# Side-chain swaps in a minibinder against endoribonuclease YbeY

The target was endoribonuclease YbeY: MLEIDNQTPLESDFLSLEKIANVLAPTQTIELVLVSDETMREINRDSRGCDYATDVLSFPLEAIPHTPLGSVVINMPLAQESALKLGHRLEDEIALLFIHGVLHLLGYDHEKDKGEQRQKESELIKTFNLPLSLIERAQD

The starting minibinder was: SLSVLEEVRQRIREMKRFFRERLAERGFVLEEALSPAADTDGLPDFGATNFYFRFPDGRRVKIVASGPTMEETLERAVAKARRARQ

All structures and binding outcomes described here were computed, and none was measured.

## R9->S

The first mutant carried R9->S in helix 1 of the binder, where the arginine formed a salt bridge with target E42. It was a far poorer predicted binder, and the starting design remained the incumbent. The mutant could not be placed on the target with confidence. Serine is short and uncharged, so the swap probably removed an important electrostatic anchor for the helix.

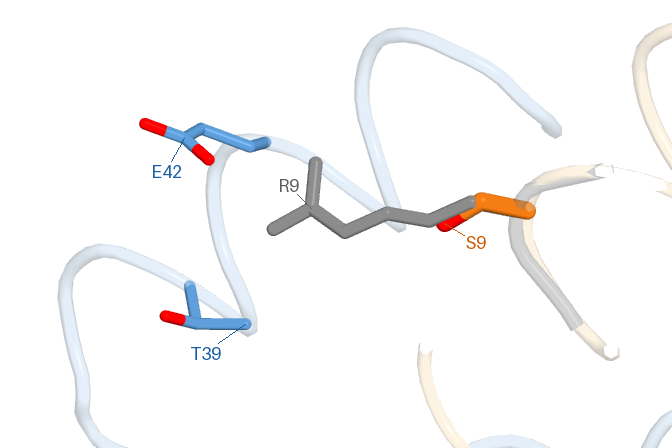
R9->S is shown beside target T39 and E42, with the old side chain in gray, the new one in orange and target residues in blue. Only one of the repeated predictions is pictured each time, with dashes for its possible hydrogen bonds; only those that persist from model to model count as bonds in the text.

## E7->R

The swap E7->R reversed the charge of a helix 1 glutamate that lay close to target E31, another acid. The modelled interface improved, and this mutant became the incumbent. R7 formed salt bridges with target E3 and E31, although binder L5 lost its packing against target V33. Turning repulsion into attraction at this acidic patch was the likely benefit.

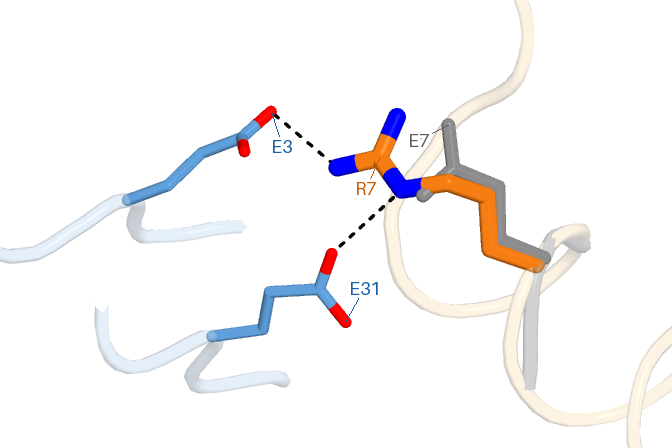
E7->R is shown with target E3 and E31.

## K16->H and M70->Y

This mutant combined K16->H in helix 1 with M70->Y in helix 2. K16 had donated a hydrogen bond to the backbone of target D46, while the backbone of M70 bonded to target E62. The modelled interface deteriorated sharply. Y70 kept the backbone bond and packed against E62, but H16 only grazed D46. Histidine may have been too short to replace lysine, though the effects of the swaps could not be separated.

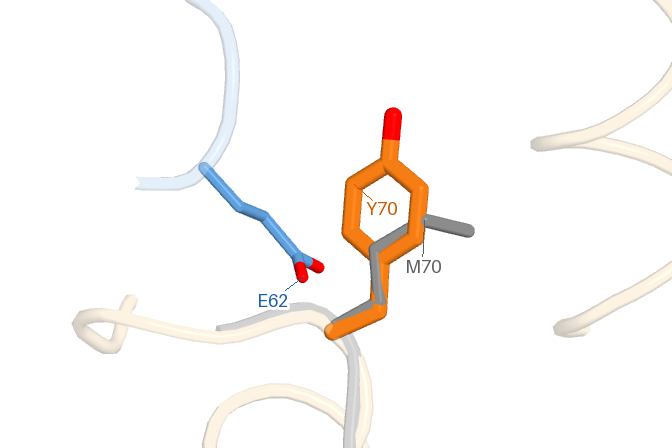
M70->Y is shown beside target E62.

## A38->K and F46->W

Both A38->K and F46->W lay in the binder's long loop. A38 made a backbone-to-backbone hydrogen bond with target S58 and touched H104, and F46 rested against target H104 and D109. Predicted binding was about the same, so neither swap was kept. K38 preserved the alanine's contacts and added a salt bridge to D109, while W46 lay against target P60 and H104. Either the new contacts were worth little or the swaps offset each other.

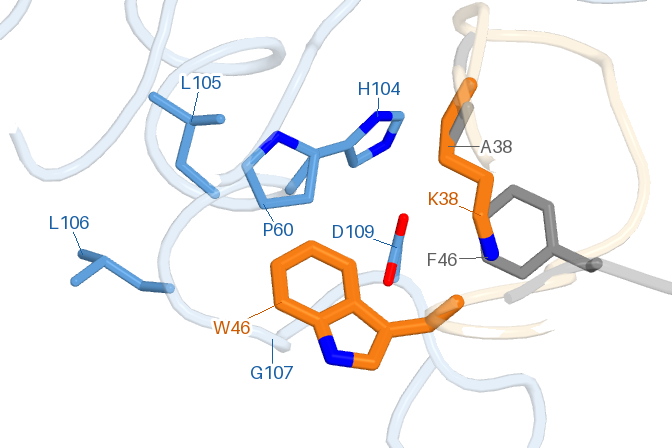
A38->K and F46->W are shown near target P60, H104 and D109, with the old binder laid onto the new pose.

## V4->A

The swap V4->A trimmed a helix 1 residue that packed against target E3, D5, E31 and V33 and hydrogen-bonded to D5 through its backbone. The modelled interface held roughly level, and the incumbent stayed. A4 kept only the contacts with D5. Among several small shifts elsewhere, binder L5 regained target V33. The valine's packing was apparently dispensable, or those shifts made up for it.

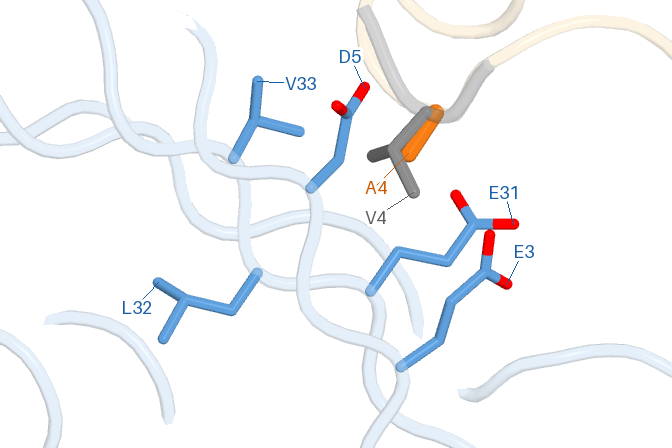
V4->A is shown with target E3, D5, E31 and V33.

## T40->S

In the binder loop, T40->S removed a methyl group from a residue that hydrogen-bonded to target D55 and packed against D55 and H100. The mutant was about as good a predicted binder as the incumbent and was not adopted. S40 retained the bond to D55 and the packing on H100, and the binder backbone at positions 39 and 40 now bonded to H100. The hydroxyl shared by serine and threonine probably made the exchange easy.

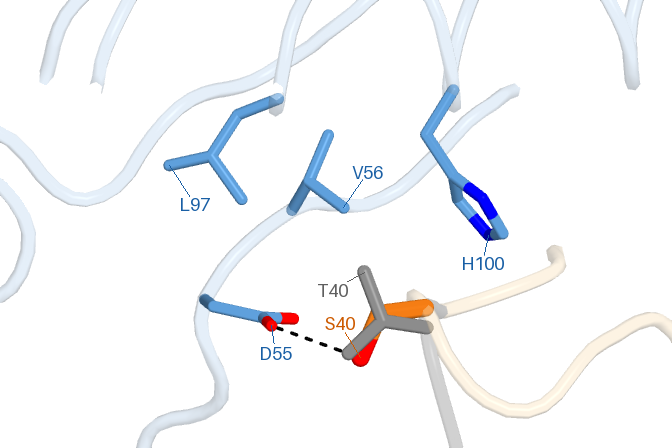
T40->S is shown near target D55 and H100.

## L5->R and R9->K

Helix 1 received L5->R together with R9->K. L5 had packed against target Q7 and T39, with a backbone hydrogen bond to D5, and R9 had paired with target E42. The result was a much poorer predicted binder, for which no reliable bound arrangement emerged. Lysine keeps the positive charge but lacks arginine's reach and hydrogen-bonding geometry, while R5 put a charge where leucine had packed. Either change could have been responsible.

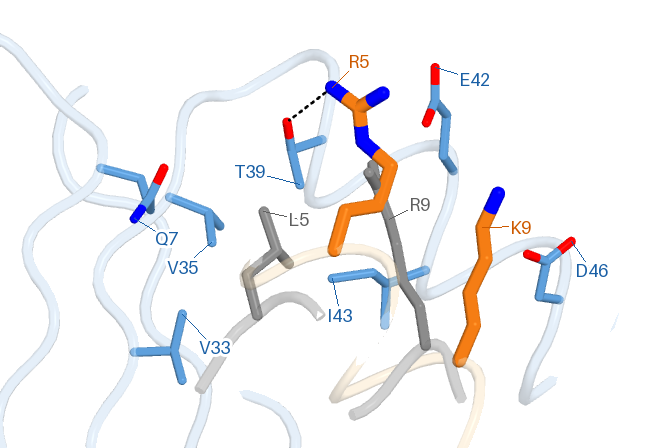
L5->R and R9->K are shown with target Q7, V33, T39 and E42.

## D39->G and F46->D

The loop swaps D39->G and F46->D were made together. Binder D39 had packed against target R48 and T54, forming a salt bridge with the former and a hydrogen bond with the latter. F46 had leaned on target H104 and D109. The modelled interface improved greatly, and both swaps joined E7->R in the incumbent.

G39 made only glancing contact with the target, but the binder's new D46 formed a salt bridge with target R48. Binder D41, itself unchanged, also paired with R48 and hydrogen-bonded to target Y52, and binder L34 gained packing on target S47. Glycine's backbone freedom may have let the loop arrange its acids more favorably around R48. Neither swap was tested alone, so the gain belonged to the pair.

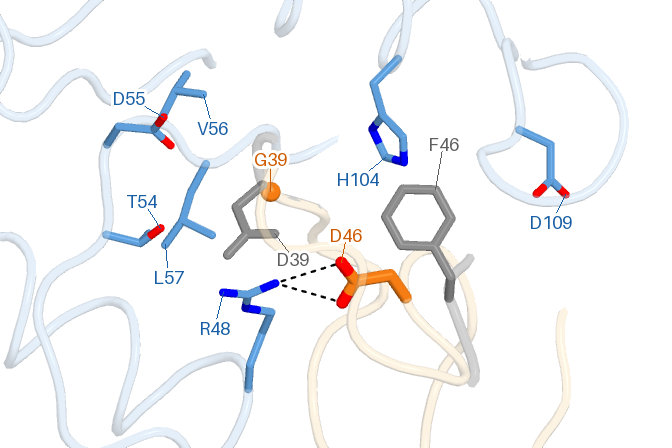
D39->G and F46->D are shown with target R48, T54, H104 and D109.

## R7->Y and A38->L

This mutant paired R7->Y in helix 1 with A38->L in the loop. R7 had bridged to target E3 and E31, and A38 had touched target H104 while bonding to the backbone of S58. It proved a far poorer predicted binder. L38 kept the alanine's contacts, whereas Y7 found no lasting partner. The lost salt bridges were a plausible cause, consistent with the earlier gain from E7->R, but a cost from leucine could not be excluded.

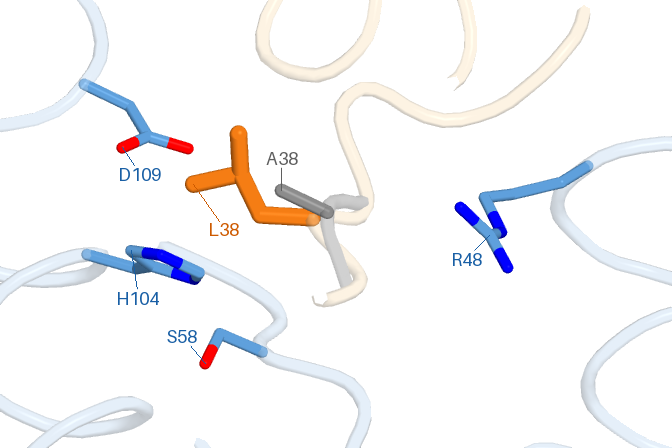
A38->L is shown among target R48, S58, H104 and D109.

## D41->Y

The swap D41->Y replaced a loop aspartate that paired with target R48 and hydrogen-bonded to Y52. The modelled interface deteriorated. Y41 occupied a different patch, packing against target L96, L97, H100 and A138, with a hydrogen bond to E121 and a backbone bond to D55. Binder T40 changed partners, and binder L43 left R48. The new contacts apparently did not repay the lost salt bridge and the disturbance to the loop.

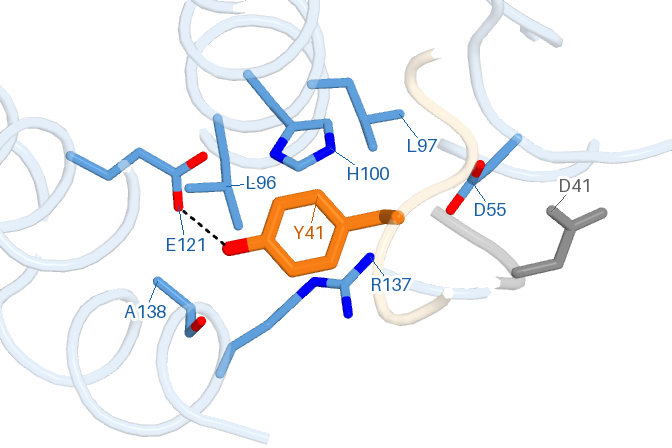
D41->Y is shown near target D55, L96, L97, H100 and E121, with the old binder laid onto the new pose.

## T40->S beside G39

The swap T40->S was made again, now next to glycine at binder position 39. T40 still hydrogen-bonded to target D55 and packed against D55 and H100. Predicted binding was essentially unchanged, and threonine stayed. Serine gave up the packing on D55 but kept the other contacts, again suggesting that the methyl group contributed little.

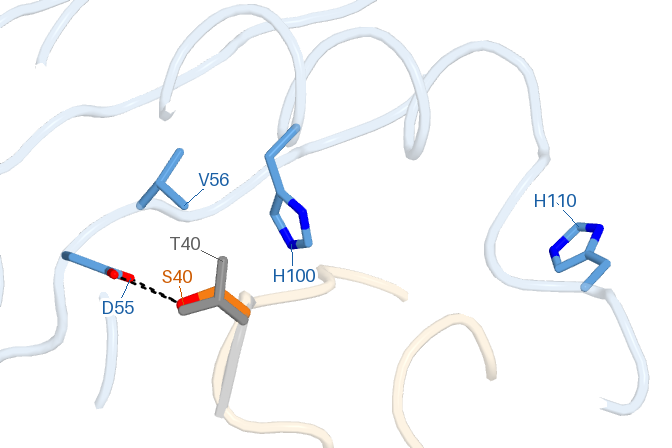
T40->S is shown with target D55, V56, H100 and H110.

## L5->M and S35->D

Here L5->M in helix 1 accompanied S35->D in the loop. The side chain of L5 had touched target Q7 and T39, and S35 had lain against target S47, their backbones hydrogen-bonded. A poorer predicted binder resulted. M5 traded T39 for target V33 and I43, while D35 kept the serine's contacts and added target F59. Neighboring binder L34 lost its packing on target S47 and G49. The altered fit at position 5 or a charge beside the nonpolar F59 might have been the cause.

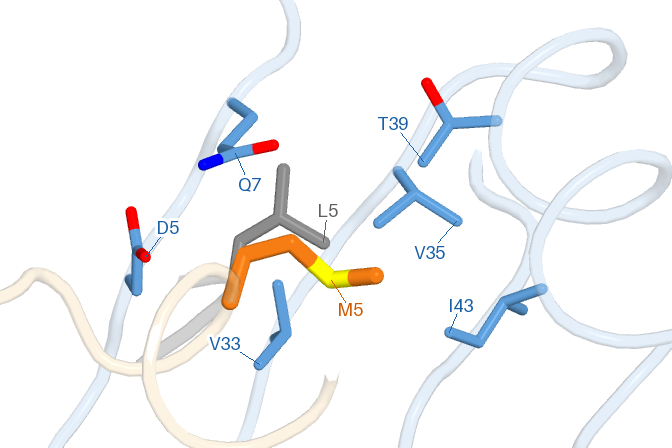
L5->M is shown with target Q7, V33, T39 and I43.

## A37->V

The swap A37->V enlarged a loop residue that sat against target R48 and F59. This mutant was a poorer predicted binder than the incumbent. V37 added packing on target L57 and S58, but binder D46 lost its salt bridge to R48, binder L43 came away from R48, and binder S35 no longer packed on target S47. The branched side chain probably pushed the loop out of its favored arrangement.

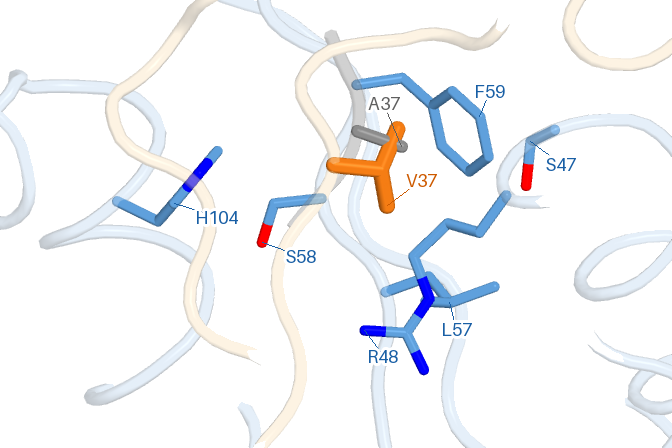
A37->V is shown among target R48, L57, S58 and F59.

## L5->F

With L5->F, an aromatic ring replaced the helix 1 leucine that packed against target Q7 and T39. The modelled interface deteriorated. F5 nevertheless kept those contacts and the backbone bond to target D5, and it also reached V33 and V35. Binder S3 gained a hydrogen bond to D5, and binder R9 a salt bridge to target D46. These contacts did not explain the decline.

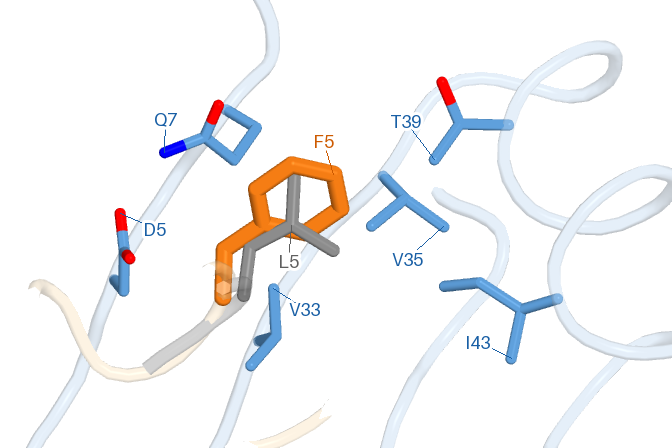
L5->F is shown with target Q7, V33, V35 and T39.

## K16->R

The swap K16->R changed the helix 1 residue that hydrogen-bonded to the backbone of target D46. The mutant was a far poorer predicted binder. R16 kept both the charge and the hydrogen bond, so the contacts offered no clear reason. The broad guanidinium group may have suited the site less well than lysine's compact amine.

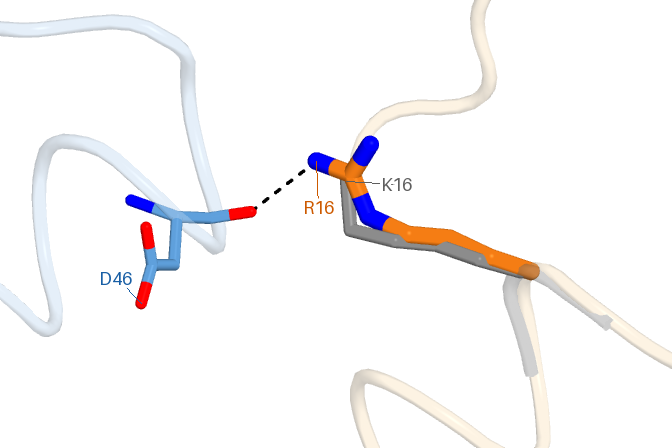
K16->R is shown beside target D46.

## D41->E

In the loop, D41->E added a methylene group to the acid that engaged target R48 and Y52. The modelled interface deteriorated. E41 retained both partners and gained a hydrogen bond to target T54, but it also came close to the negatively charged target D55. Repulsion there probably outweighed the added bond.

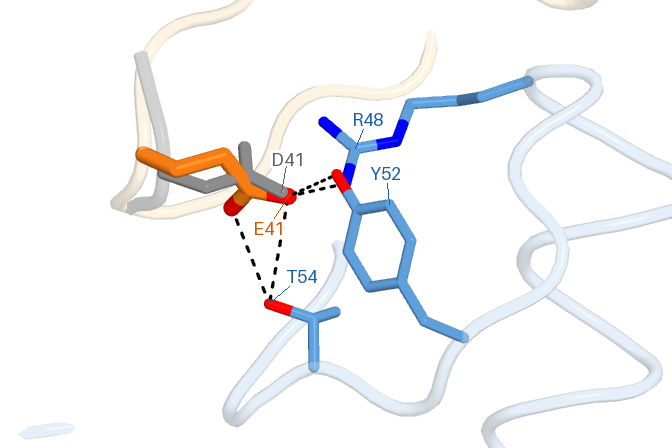
D41->E is shown with target R48, Y52 and T54.

## K16->Y and G39->L

This mutant carried K16->Y in helix 1 and G39->L in the loop. K16 had bonded to the backbone of target D46, while G39 had only brushed target R48, V56 and L57. Predicted binding was much poorer. Neither new residue held a consistent contact, and the binder shifted on the target. Binder L34 left target S47, R48 and G49, while binder N50 bonded to the backbones of R48 and G49. Losing the lysine, restricting the loop, or both could have displaced it.

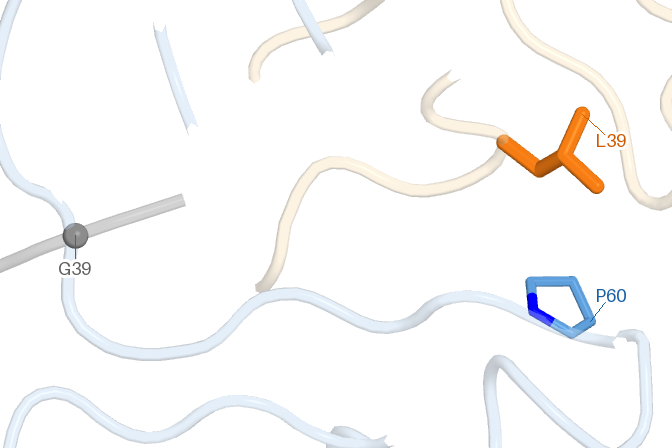
G39->L is shown with target P60, with the old binder laid onto the new pose.

## L43->E

The swap L43->E put an acid in place of a loop leucine that rested on target R48. The modelled interface neither improved nor deteriorated appreciably, and the incumbent was retained. E43 packed against target R48 and C50 and hydrogen-bonded to Y52, but formed no salt bridge. Its methylene groups probably stood in for the leucine's packing.

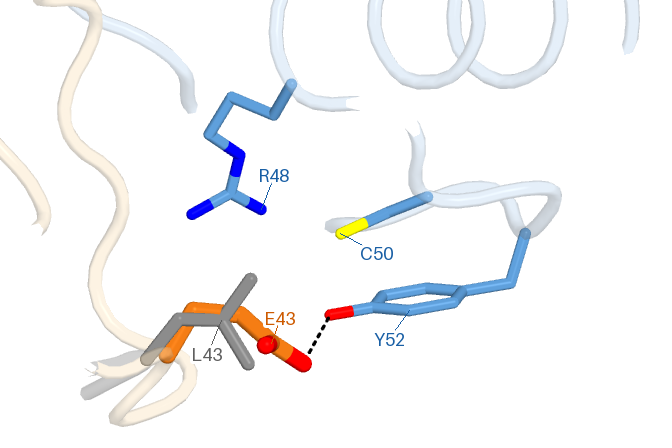
L43->E is shown with target R48, C50 and Y52.

## The design carrying E7->R, D39->G and F46->D

The best design overall was a far better predicted binder than the start, and its interface was modelled with confidence.

Its sequence was: SLSVLERVRQRIREMKRFFRERLAERGFVLEEALSPAAGTDGLPDDGATNFYFRFPDGRRVKIVASGPTMEETLERAVAKARRARQ

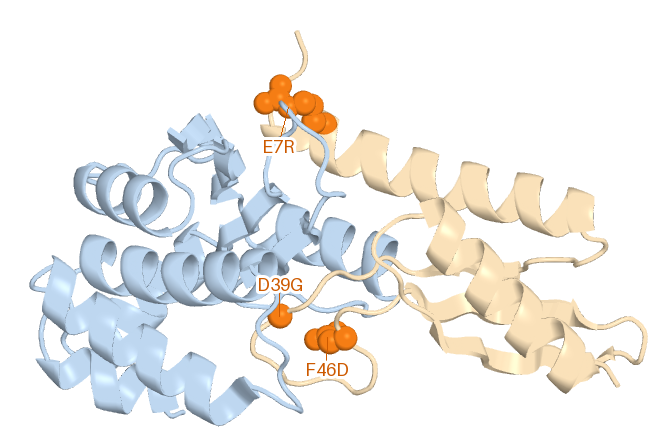
The whole final complex is shown with the target in pale blue, the binder in pale orange and the side chains that differ from the start as orange spheres.

## What the predictions favored against YbeY

Along binder helix 1, the predictions favored positive side chains facing the target's acids: arginine at position 7 for E3 and E31, and at position 9 for E42. Binder R11 also paired with E31, and V8 and I12 packed on target F59, although these positions were never varied. Position 16 favored lysine, bonded to the backbone of target D46. Every mutant that replaced it fared far worse, even with arginine as the only swap. Leucine was the best residue tried at position 5, where only phenylalanine was tested on its own.

In the binder loop, the predictions favored small residues and short acids arranged around target R48. That meant alanine at 37, aspartate at 41, and glycine at 39 together with aspartate at 46. Binder positions 35 and 38 supplied backbone hydrogen bonds to target S47 and S58, and either threonine or serine at 40 served target D55. There was also latitude at binder positions 4 and 43, which accepted alanine and glutamate respectively.

The changes to avoid were acids placed near target E31 or D55, loss of the basic residues at binder positions 7, 9 and 16, and added bulk at positions 5, 37 and 41. Larger side chains at those last positions touched more of the target yet gave poorer predicted binders.